Designing a nanobody against a Chloroflexota GHMP kinase C-terminal domain-containing protein

The target is a GHMP kinase C-terminal domain-containing protein from Chloroflexota: MTLVIGDTGIASPTSVTVGDVRRGWQAEPQRYETIFDAVGRIVYAARDAVQSGDVAALGRLMDENHALLHEMGVSSVELDRLCAAARQAGALGAKLSGGGRGGNMIALAREAEVESVEQALTAAGARRVVTTVVEPKQN

The starting nanobody, numbered sequentially along its chain, is: QVQLQESGGGLVQPGGSLRLSCAASGSISIFTFMGWYRQAPGKQRELVAAIISSGITAYADSVKGRFTISRDNAKNTVYLQMNSLKPEDTAVYYCTAYDVRRGEYYWGQGTQVTVSS

Here is the predicted structure of the unmutated complex.
Amino acid sequence: MTLVIGDTGIASPTSVTVGDVRRGWQAEPQRYETIFDAVGRIVYAARDAVQSGDVAALGRLMDENHALLHEMGVSSVELDRLCAAARQAGALGAKLSGGGRGGNMIALAREAEVESVEQALTAAGARRVVTTVVEPKQN
Amino acid sequence: QVQLQESGGGLVQPGGSLRLSCAASGSISIFTFMGWYRQAPGKQRELVAAIISSGITAYADSVKGRFTISRDNAKNTVYLQMNSLKPEDTAVYYCTAYDVRRGEYYWGQGTQVTVSS
Repeated sequence: MTLVIGDTGIASPTSVTVGDVRRGWQAEPQRYETIFDAVGRIVYAARDAVQSGDVAALGRLMDENHALLHEMGVSSVELDRLCAAARQAGALGAKLSGGGRGGNMIALAREAEVESVEQALTAAGARRVVTTVVEPKQN
Repeated sequence: QVQLQESGGGLVQPGGSLRLSCAASGSISIFTFMGWYRQAPGKQRELVAAIISSGITAYADSVKGRFTISRDNAKNTVYLQMNSLKPEDTAVYYCTAYDVRRGEYYWGQGTQVTVSS
């Protein structure tokens, strides 16, 4: 499977984003706790998808993860735009990566769609695009 | 243009039930996230229930066991079944949806739910 990484070129220190989430959690603890529970269940499902090689399921779980991170206020207009562009270009799924609010996103793509995804990320404003091949572990 | 339209609100006595519906128009995409928020006068809005495309659901503690969220992807519709309603459930209820393919988040206009004797 192949990961295409898009960099927004916008720096947002992880400590700032974590601080914003903490302040939101302190103000609305039930909202964030509810979202965290759902994220946890997605993480278990994603582990199973990786172990079984179900890249289509992994793509869907990445999209769901991104939507929940958006609900937590971790995403940005730029990250949402890049993720949407990657998916419209044929990515199986896309999500923000790292601390959010700037920084990077990752897209999961089959080999045949990698070039389309790279071009879509550049056209949508990614400052840098990096592609890496990830091989499933044996056993 | 995607639009979300809530229905099913109204006046109900404590202990009663209501079923809210939210239909999406202008899109045939399955939304990755759909949810219900509510806002009582003078309070901040709060997330009541959420459902994601895989079927995973989440609820605020204040409504667990009384409210059930479900979705009908063929109709592009999300539902909120509200049982054992209490006066503190009185609020405007808003439907939301997130379309990852467009990177767009949508809100409905809201439907009033009033729980009063």

All structures and binding outcomes here are computed predictions, not measurements.

Trial 1 makes two substitutions in the binder, Phe33 to Asn in CDR1 and Arg102 to Thr in CDR3. Phe33 rests against the target's Leu68 and Glu71, while Arg102 only grazes its Ala84 and Gln88. With both in place, the binder is predicted to fall far short of the starting design, which remains the running best. No reliable bound pose emerges, so there are no new contacts to inspect. Taking an aromatic ring away from a leucine plausibly costs hydrophobic packing, but the effects of the two substitutions cannot be separated.

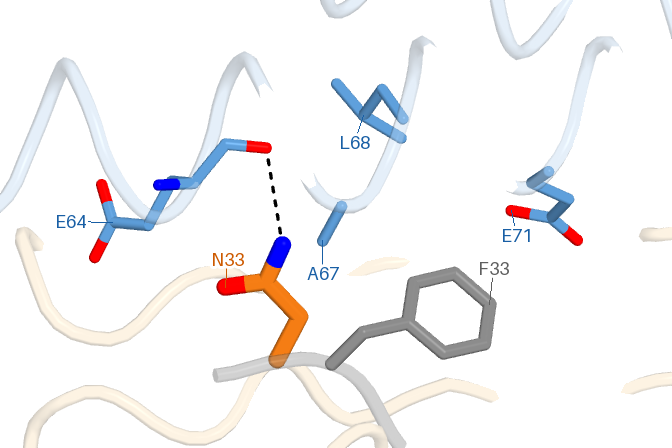
Binder Phe33 to Asn, with the old side chain in gray, the new one in orange, and target Glu64, Ala67, Leu68 and Glu71 in blue. The close-ups each come from a single predicted structure, whose polar contacts are dashed; the text follows the consensus of the predictions, so the two can differ.

Trial 2 changes Tyr105 to Thr in CDR3. The tyrosine lies against the target's His70 and Glu71 and hydrogen bonds to the glutamate. Predicted binding improves, and this becomes the running best. Thr105 gives up those contacts and hydrogen bonds to target His70. A short hydroxyl side chain may fit beside this polar stretch of helix more comfortably than a bulky ring, even though it touches less.

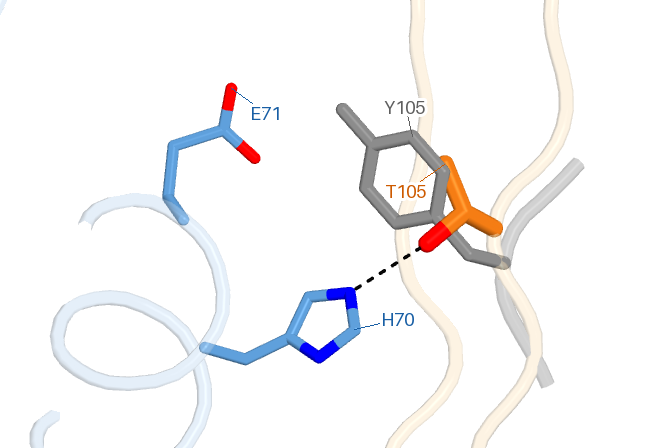
Binder Tyr105 to Thr, beside target His70 and Glu71.

Trial 3 combines Thr32 to Ser in CDR1 with Ala58 to Val in CDR2. Thr32 contacts the target's Asp63, Glu64 and Ala67, and Ala58 its Thr34 and Ala38. According to the prediction, the pair makes the binder worse at holding the target, so both are dropped. Ser32 only brushes target Ala67, and Val58 keeps only target Thr34. Binder Asp61 gains contacts with target Gln30 and Arg31, but packing is lost elsewhere, including that of binder Phe33 on target Leu68. Either the missing methyl at 32 or the added bulk at 58 could be unsettling the fit.

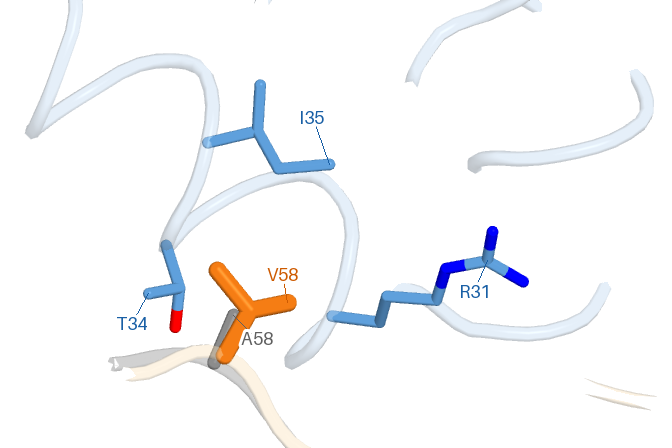
Binder Ala58 to Val near target Arg31, Thr34 and Ile35, with the old binder laid onto the new pose.

Trial 4 changes Tyr98 to His in CDR3. The tyrosine sits against the target's Ala67 and His70 and hydrogen bonds to its Asp80. The mutant is expected to bind far less avidly than the running best. His98 keeps the packing but loses the hydrogen bond, which suggests that reaching the aspartate with the tyrosine hydroxyl matters and that histidine is too short to do the same job.

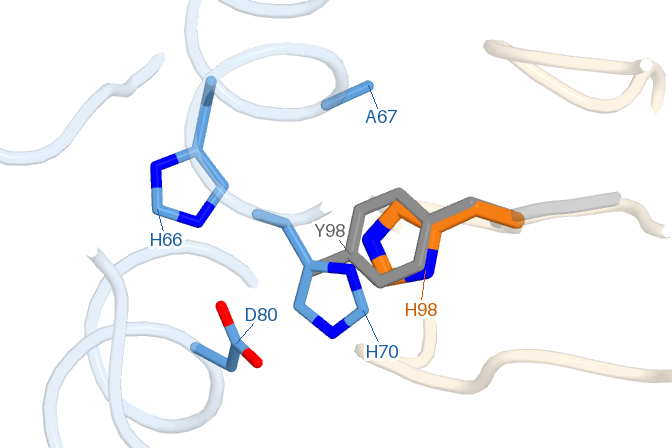
Binder Tyr98 to His, with target His66, Ala67, His70 and Asp80.

Trial 5 changes Tyr98 to Pro, replacing the same ring that spans target Ala67, His70 and Asp80. With proline in place, the modelled binder underperforms the running best by a wide margin. Its position on the target is too uncertain to assign contacts. Proline has neither the aromatic ring nor the hydroxyl, and it may also distort the backbone at the base of CDR3.

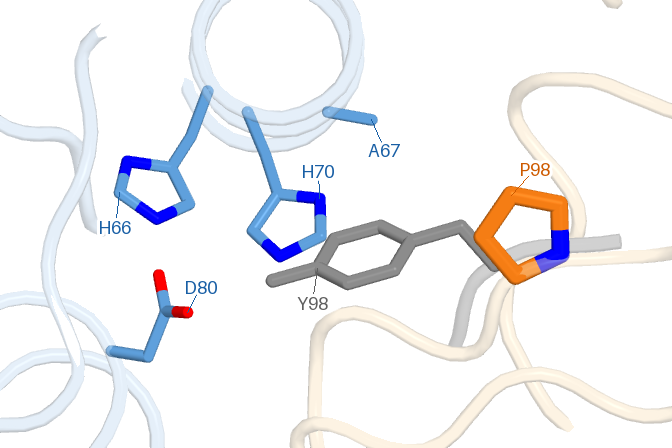
Binder Tyr98 to Pro, with target His66, Ala67, His70 and Asp80.

Trial 6 changes Tyr59 to Met in CDR2, where the tyrosine makes a backbone hydrogen bond to the target's Thr34. Computed binding is greatly weakened relative to the running best. Met59 retains that bond, so the contacts do not explain the result. The ring might support the nanobody's own structure.

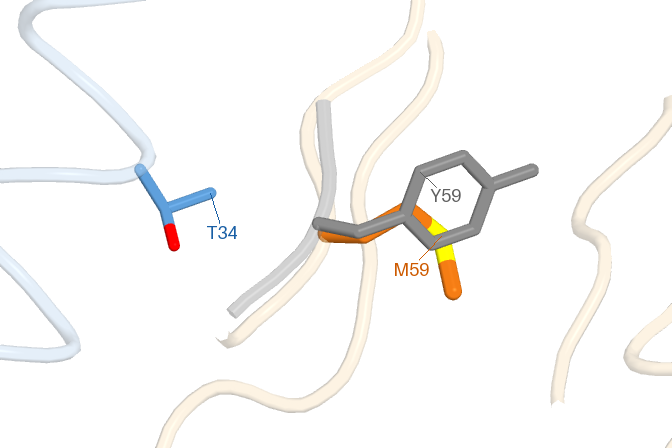
Binder Tyr59 to Met, beside target Thr34.

Trial 7 changes Ile52 to Thr in CDR2. The isoleucine touches the target's Ile42, Glu64 and Leu68. The prediction has the binder holding the target better, so Thr52 joins Thr105 in the running best. The threonine stays against target Glu64 and now hydrogen bonds to it. Giving this carboxylate another donor apparently outweighs the lost hydrophobic contacts and the loss of backbone hydrogen bonds to target Thr34 and Arg87. Binder Arg101 also ends up close to the like charge of that arginine.

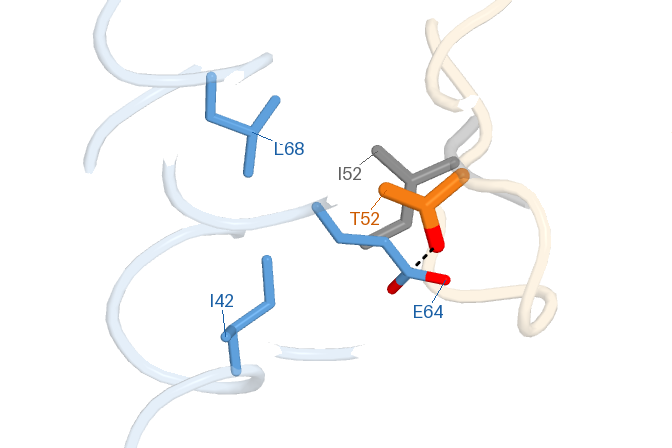
Binder Ile52 to Thr, among target Ile42, Glu64 and Leu68.

Trial 8 changes Ile56 to Trp in CDR2. The isoleucine lies along a target helix at Ala38, Arg41 and Ile42. By the prediction, this mutant should bind much less avidly than the running best. Trp56 touches target Arg41, Ile42 and Ala45 and hydrogen bonds to Glu64, but it leaves Ala38, and CDR3 rearranges around target Arg87. The large indole probably cannot settle where the compact isoleucine does, and an extra hydrogen bond does not seem to compensate.

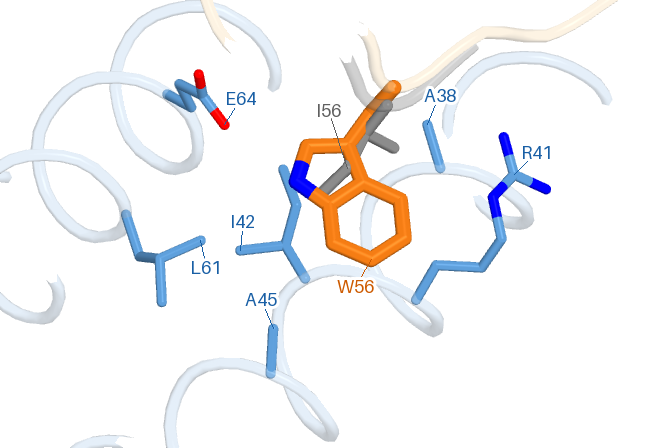
Binder Ile56 to Trp, with target Ala38, Arg41, Ile42, Ala45 and Glu64.

Trial 9 changes Arg102 to Lys in CDR3, where the arginine makes only glancing contact with the target's Ala84 and Gln88. With lysine in place, the binder is predicted to do far worse than the running best. Lys102 has no stable partner on the target. Binder Val100 gains contacts, while the framework's Tyr37 and Leu47 come away from target Arg31, and binder Tyr98 from target His66. The local contacts do not account for so large a drop, but positive charge alone appears insufficient here. The result also cautions against blaming trial 1 wholly on position 33.

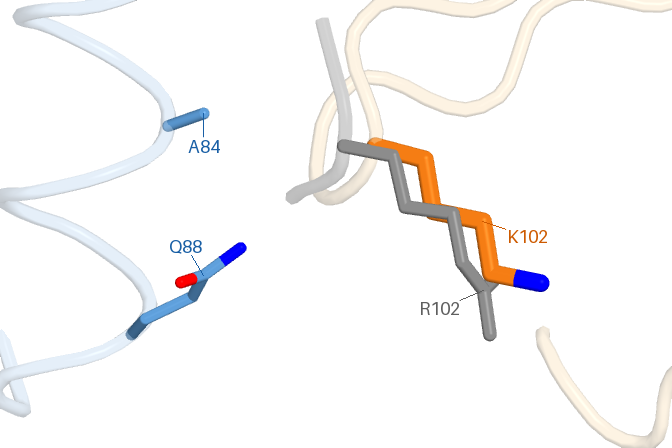
Binder Arg102 to Lys, near target Ala84 and Gln88.

Trial 10 changes Phe33 to Ala, at the CDR1 position that covers the target's Leu68 and Glu71. Predicted binding is much weaker than that of the running best. Ala33 reaches only target Ala67, and the hydrogen bonds around target Glu71 reshuffle: binder Tyr37 switches to its backbone, and binder Thr96 gains a bond to it. A large hydrophobic side chain seems necessary over this part of the helix, which is also consistent with the asparagine in trial 1.

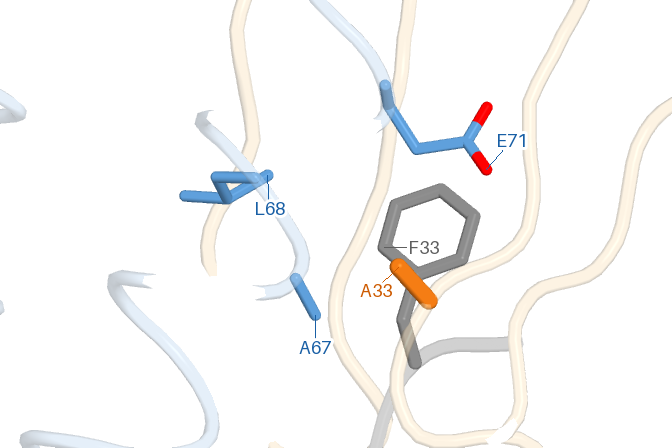
Binder Phe33 to Ala, facing target Ala67, Leu68 and Glu71.

Trial 11 pairs Tyr59 to Arg in CDR2 with Gly103 to Arg in CDR3. In the running best, Tyr59 just skims the target's Thr34, and Gly103 its Asp80 and Ala84. According to the prediction, these substitutions make the binder far worse at holding the target. The pose shifts, leaving Arg59 without a lasting contact and Arg103 with a backbone hydrogen bond to target Arg31, on a different part of the site. There may be no room for arginine at 103 in the original pose, although trial 6 suggests that losing Tyr59 could be enough.

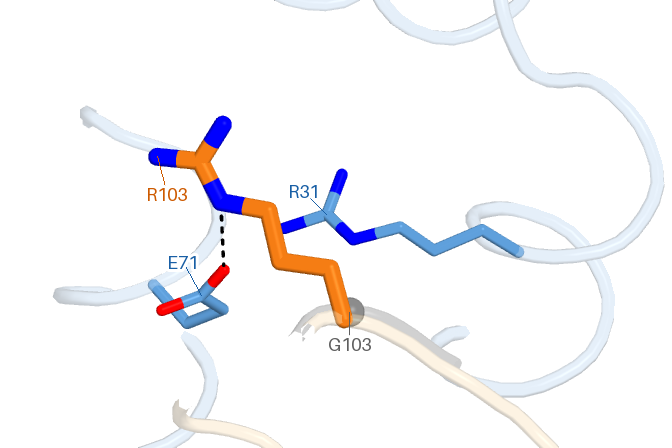
Binder Gly103 to Arg near target Arg31 and Glu71, with the old binder laid onto the new pose.

Trial 12 changes Ser53 to Gly in CDR2. The serine hydrogen bonds to the target's Glu64 through both backbone and side chain. The mutant is expected to bind far more weakly than the running best. Gly53 keeps only the backbone bond, and packing shifts elsewhere. The missing hydroxyl is the likely cause, mirroring the gain in trial 7, and glycine may also loosen the loop.

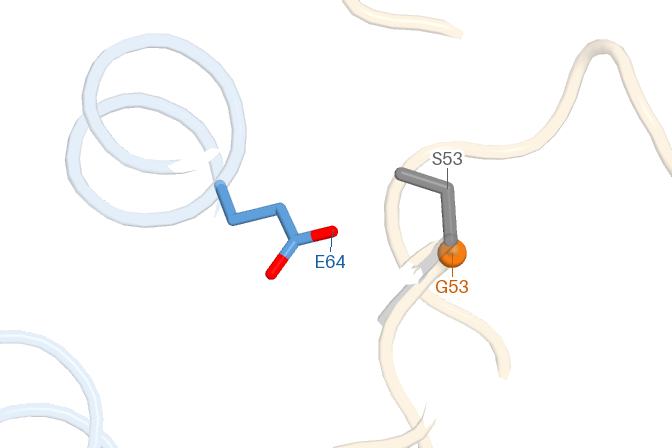
Binder Ser53 to Gly, beside target Glu64.

Trial 13 changes Arg101 to Phe in CDR3. The arginine leans on the target's Arg87 despite their like charges and makes a backbone hydrogen bond to its Gln88. With phenylalanine in place, the binder roughly matches the running best in predicted binding, and the substitution is not kept. Phe101 lies against both target residues and preserves the backbone bond. Any benefit from removing the repulsion may be small, or offset by binder Ile56 losing touch with target Arg41.

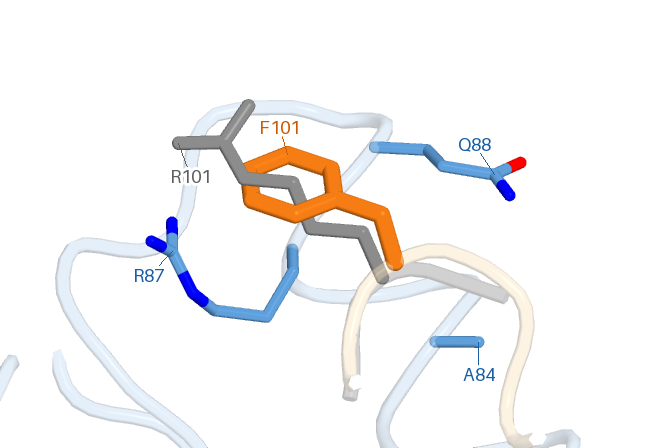
Binder Arg101 to Phe, with target Ala84, Arg87 and Gln88.

Trial 14 changes Arg101 to Ser, at the same position next to target Arg87 and Gln88. Computed binding is essentially unchanged, and the running best keeps its arginine. Ser101 makes only the backbone hydrogen bond to target Gln88. Since arginine, phenylalanine and serine all share that bond and fare alike, this position probably contributes mainly through its backbone.

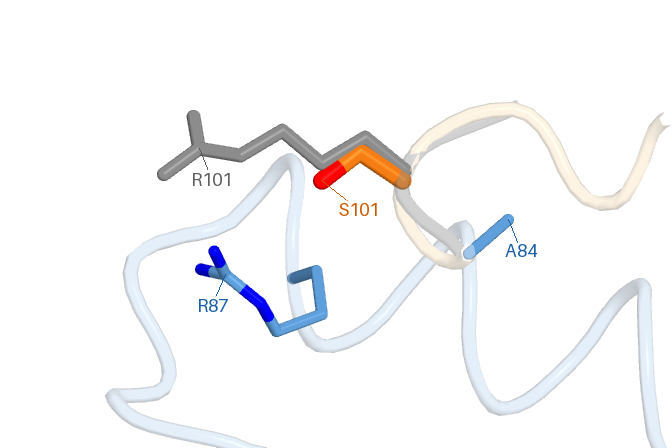
Binder Arg101 to Ser, near target Ala84 and Arg87.

Trial 15 makes Tyr98 to His in the binder that now carries Thr52. Here the tyrosine contacts the target's His66, Ala67 and His70 and hydrogen bonds to its Asp80. The prediction gives this binder a far poorer hold on the target than the running best. His98 touches only target Ala67, and binder Arg101 loses its backbone bond to target Gln88. Both histidine trials lose the link to target Asp80, strengthening the inference that it matters.

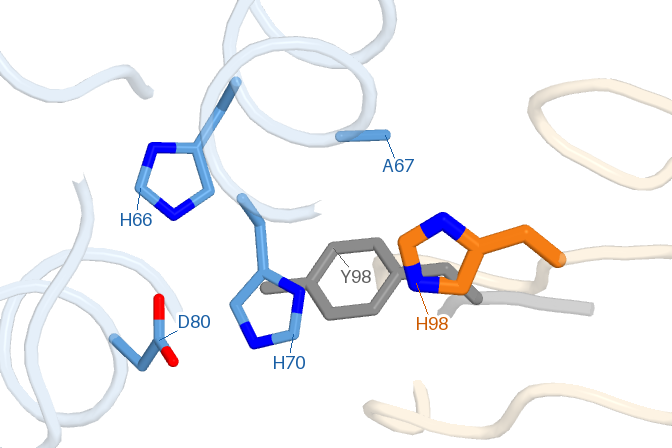
Binder Tyr98 to His, shown against target His66, Ala67, His70 and Asp80.

Trial 16 combines Thr32 to Asn in CDR1 with Asp99 to Ser in CDR3. Thr32 sits against the target's Asp63, Glu64 and Ala67, while Asp99 has no consistent contact. The double mutant is predicted to bind more avidly than the running best and replaces it. Asn32 touches only target Asp63, and Ser99 still has no steady partner. However, binder Thr52 now reaches target Leu68, and binder Val100 reaches target His66 and Cys83. Removing a negative charge may help the loops settle on this acidic patch, or asparagine may improve the fit, but neither substitution is tested alone.

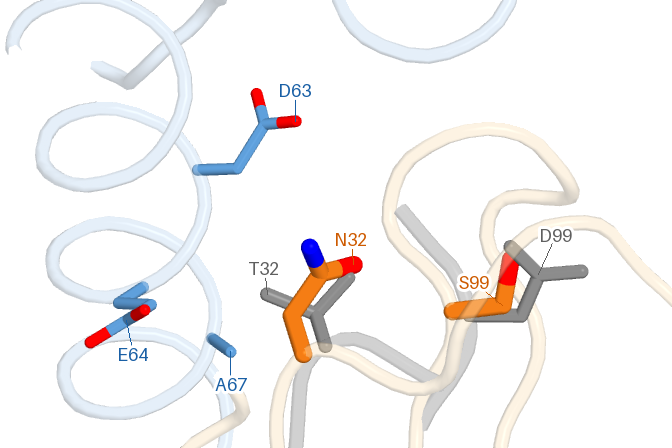
Binder Thr32 to Asn and Asp99 to Ser, with target Asp63, Glu64 and Ala67.

The best design overall carries Thr32 to Asn, Ile52 to Thr, Asp99 to Ser and Tyr105 to Thr. It is predicted to bind far better than the starting nanobody, with a confidently modelled interface. Its sequence is: QVQLQESGGGLVQPGGSLRLSCAASGSISIFNFMGWYRQAPGKQRELVAAITSSGITAYADSVKGRFTISRDNAKNTVYLQMNSLKPEDTAVYYCTAYSVRRGETYWGQGTQVTVSS

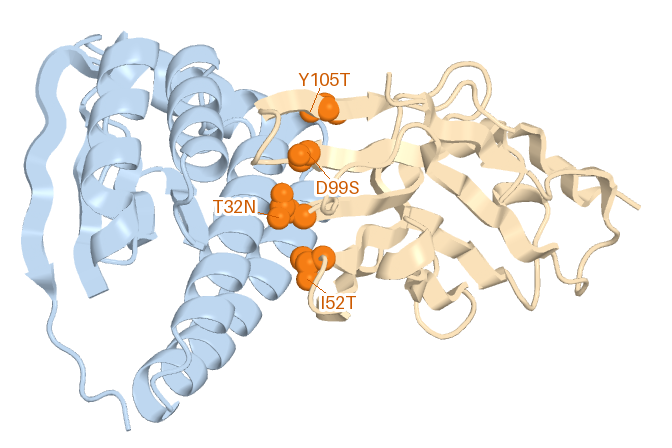
The whole final complex, with the target in pale blue, the binder in pale orange, and side chains that differ from the start as orange spheres.

On this largely helical site, the predictions favor hydroxyl groups that meet the target's carboxylates. The binder's Thr52, Ser53 and Ser54 gather around target Glu64, its Tyr98 reaches target Asp80, and its Tyr37 bonds to target Glu71, although Ser54 and Tyr37 are never varied. They also favor side chains sized to their surroundings: a large hydrophobic Phe33 over target Leu68, a compact Ile56 along target Ala38, Arg41 and Ile42, and a small polar Thr105 beside target His70. The binder's Asn32 and Ser99 are supported only as a pair, while its position 101 accepts quite different side chains.

In the binder, the predictions argue against shrinking Phe33, stripping the hydroxyl from Ser53, replacing Tyr98 or putting tryptophan at 56, and against the pairings of Ser32 with Val58 and Arg59 with Arg103. They also favor keeping Tyr59 and Arg102, which hardly touch the target yet are costly to replace.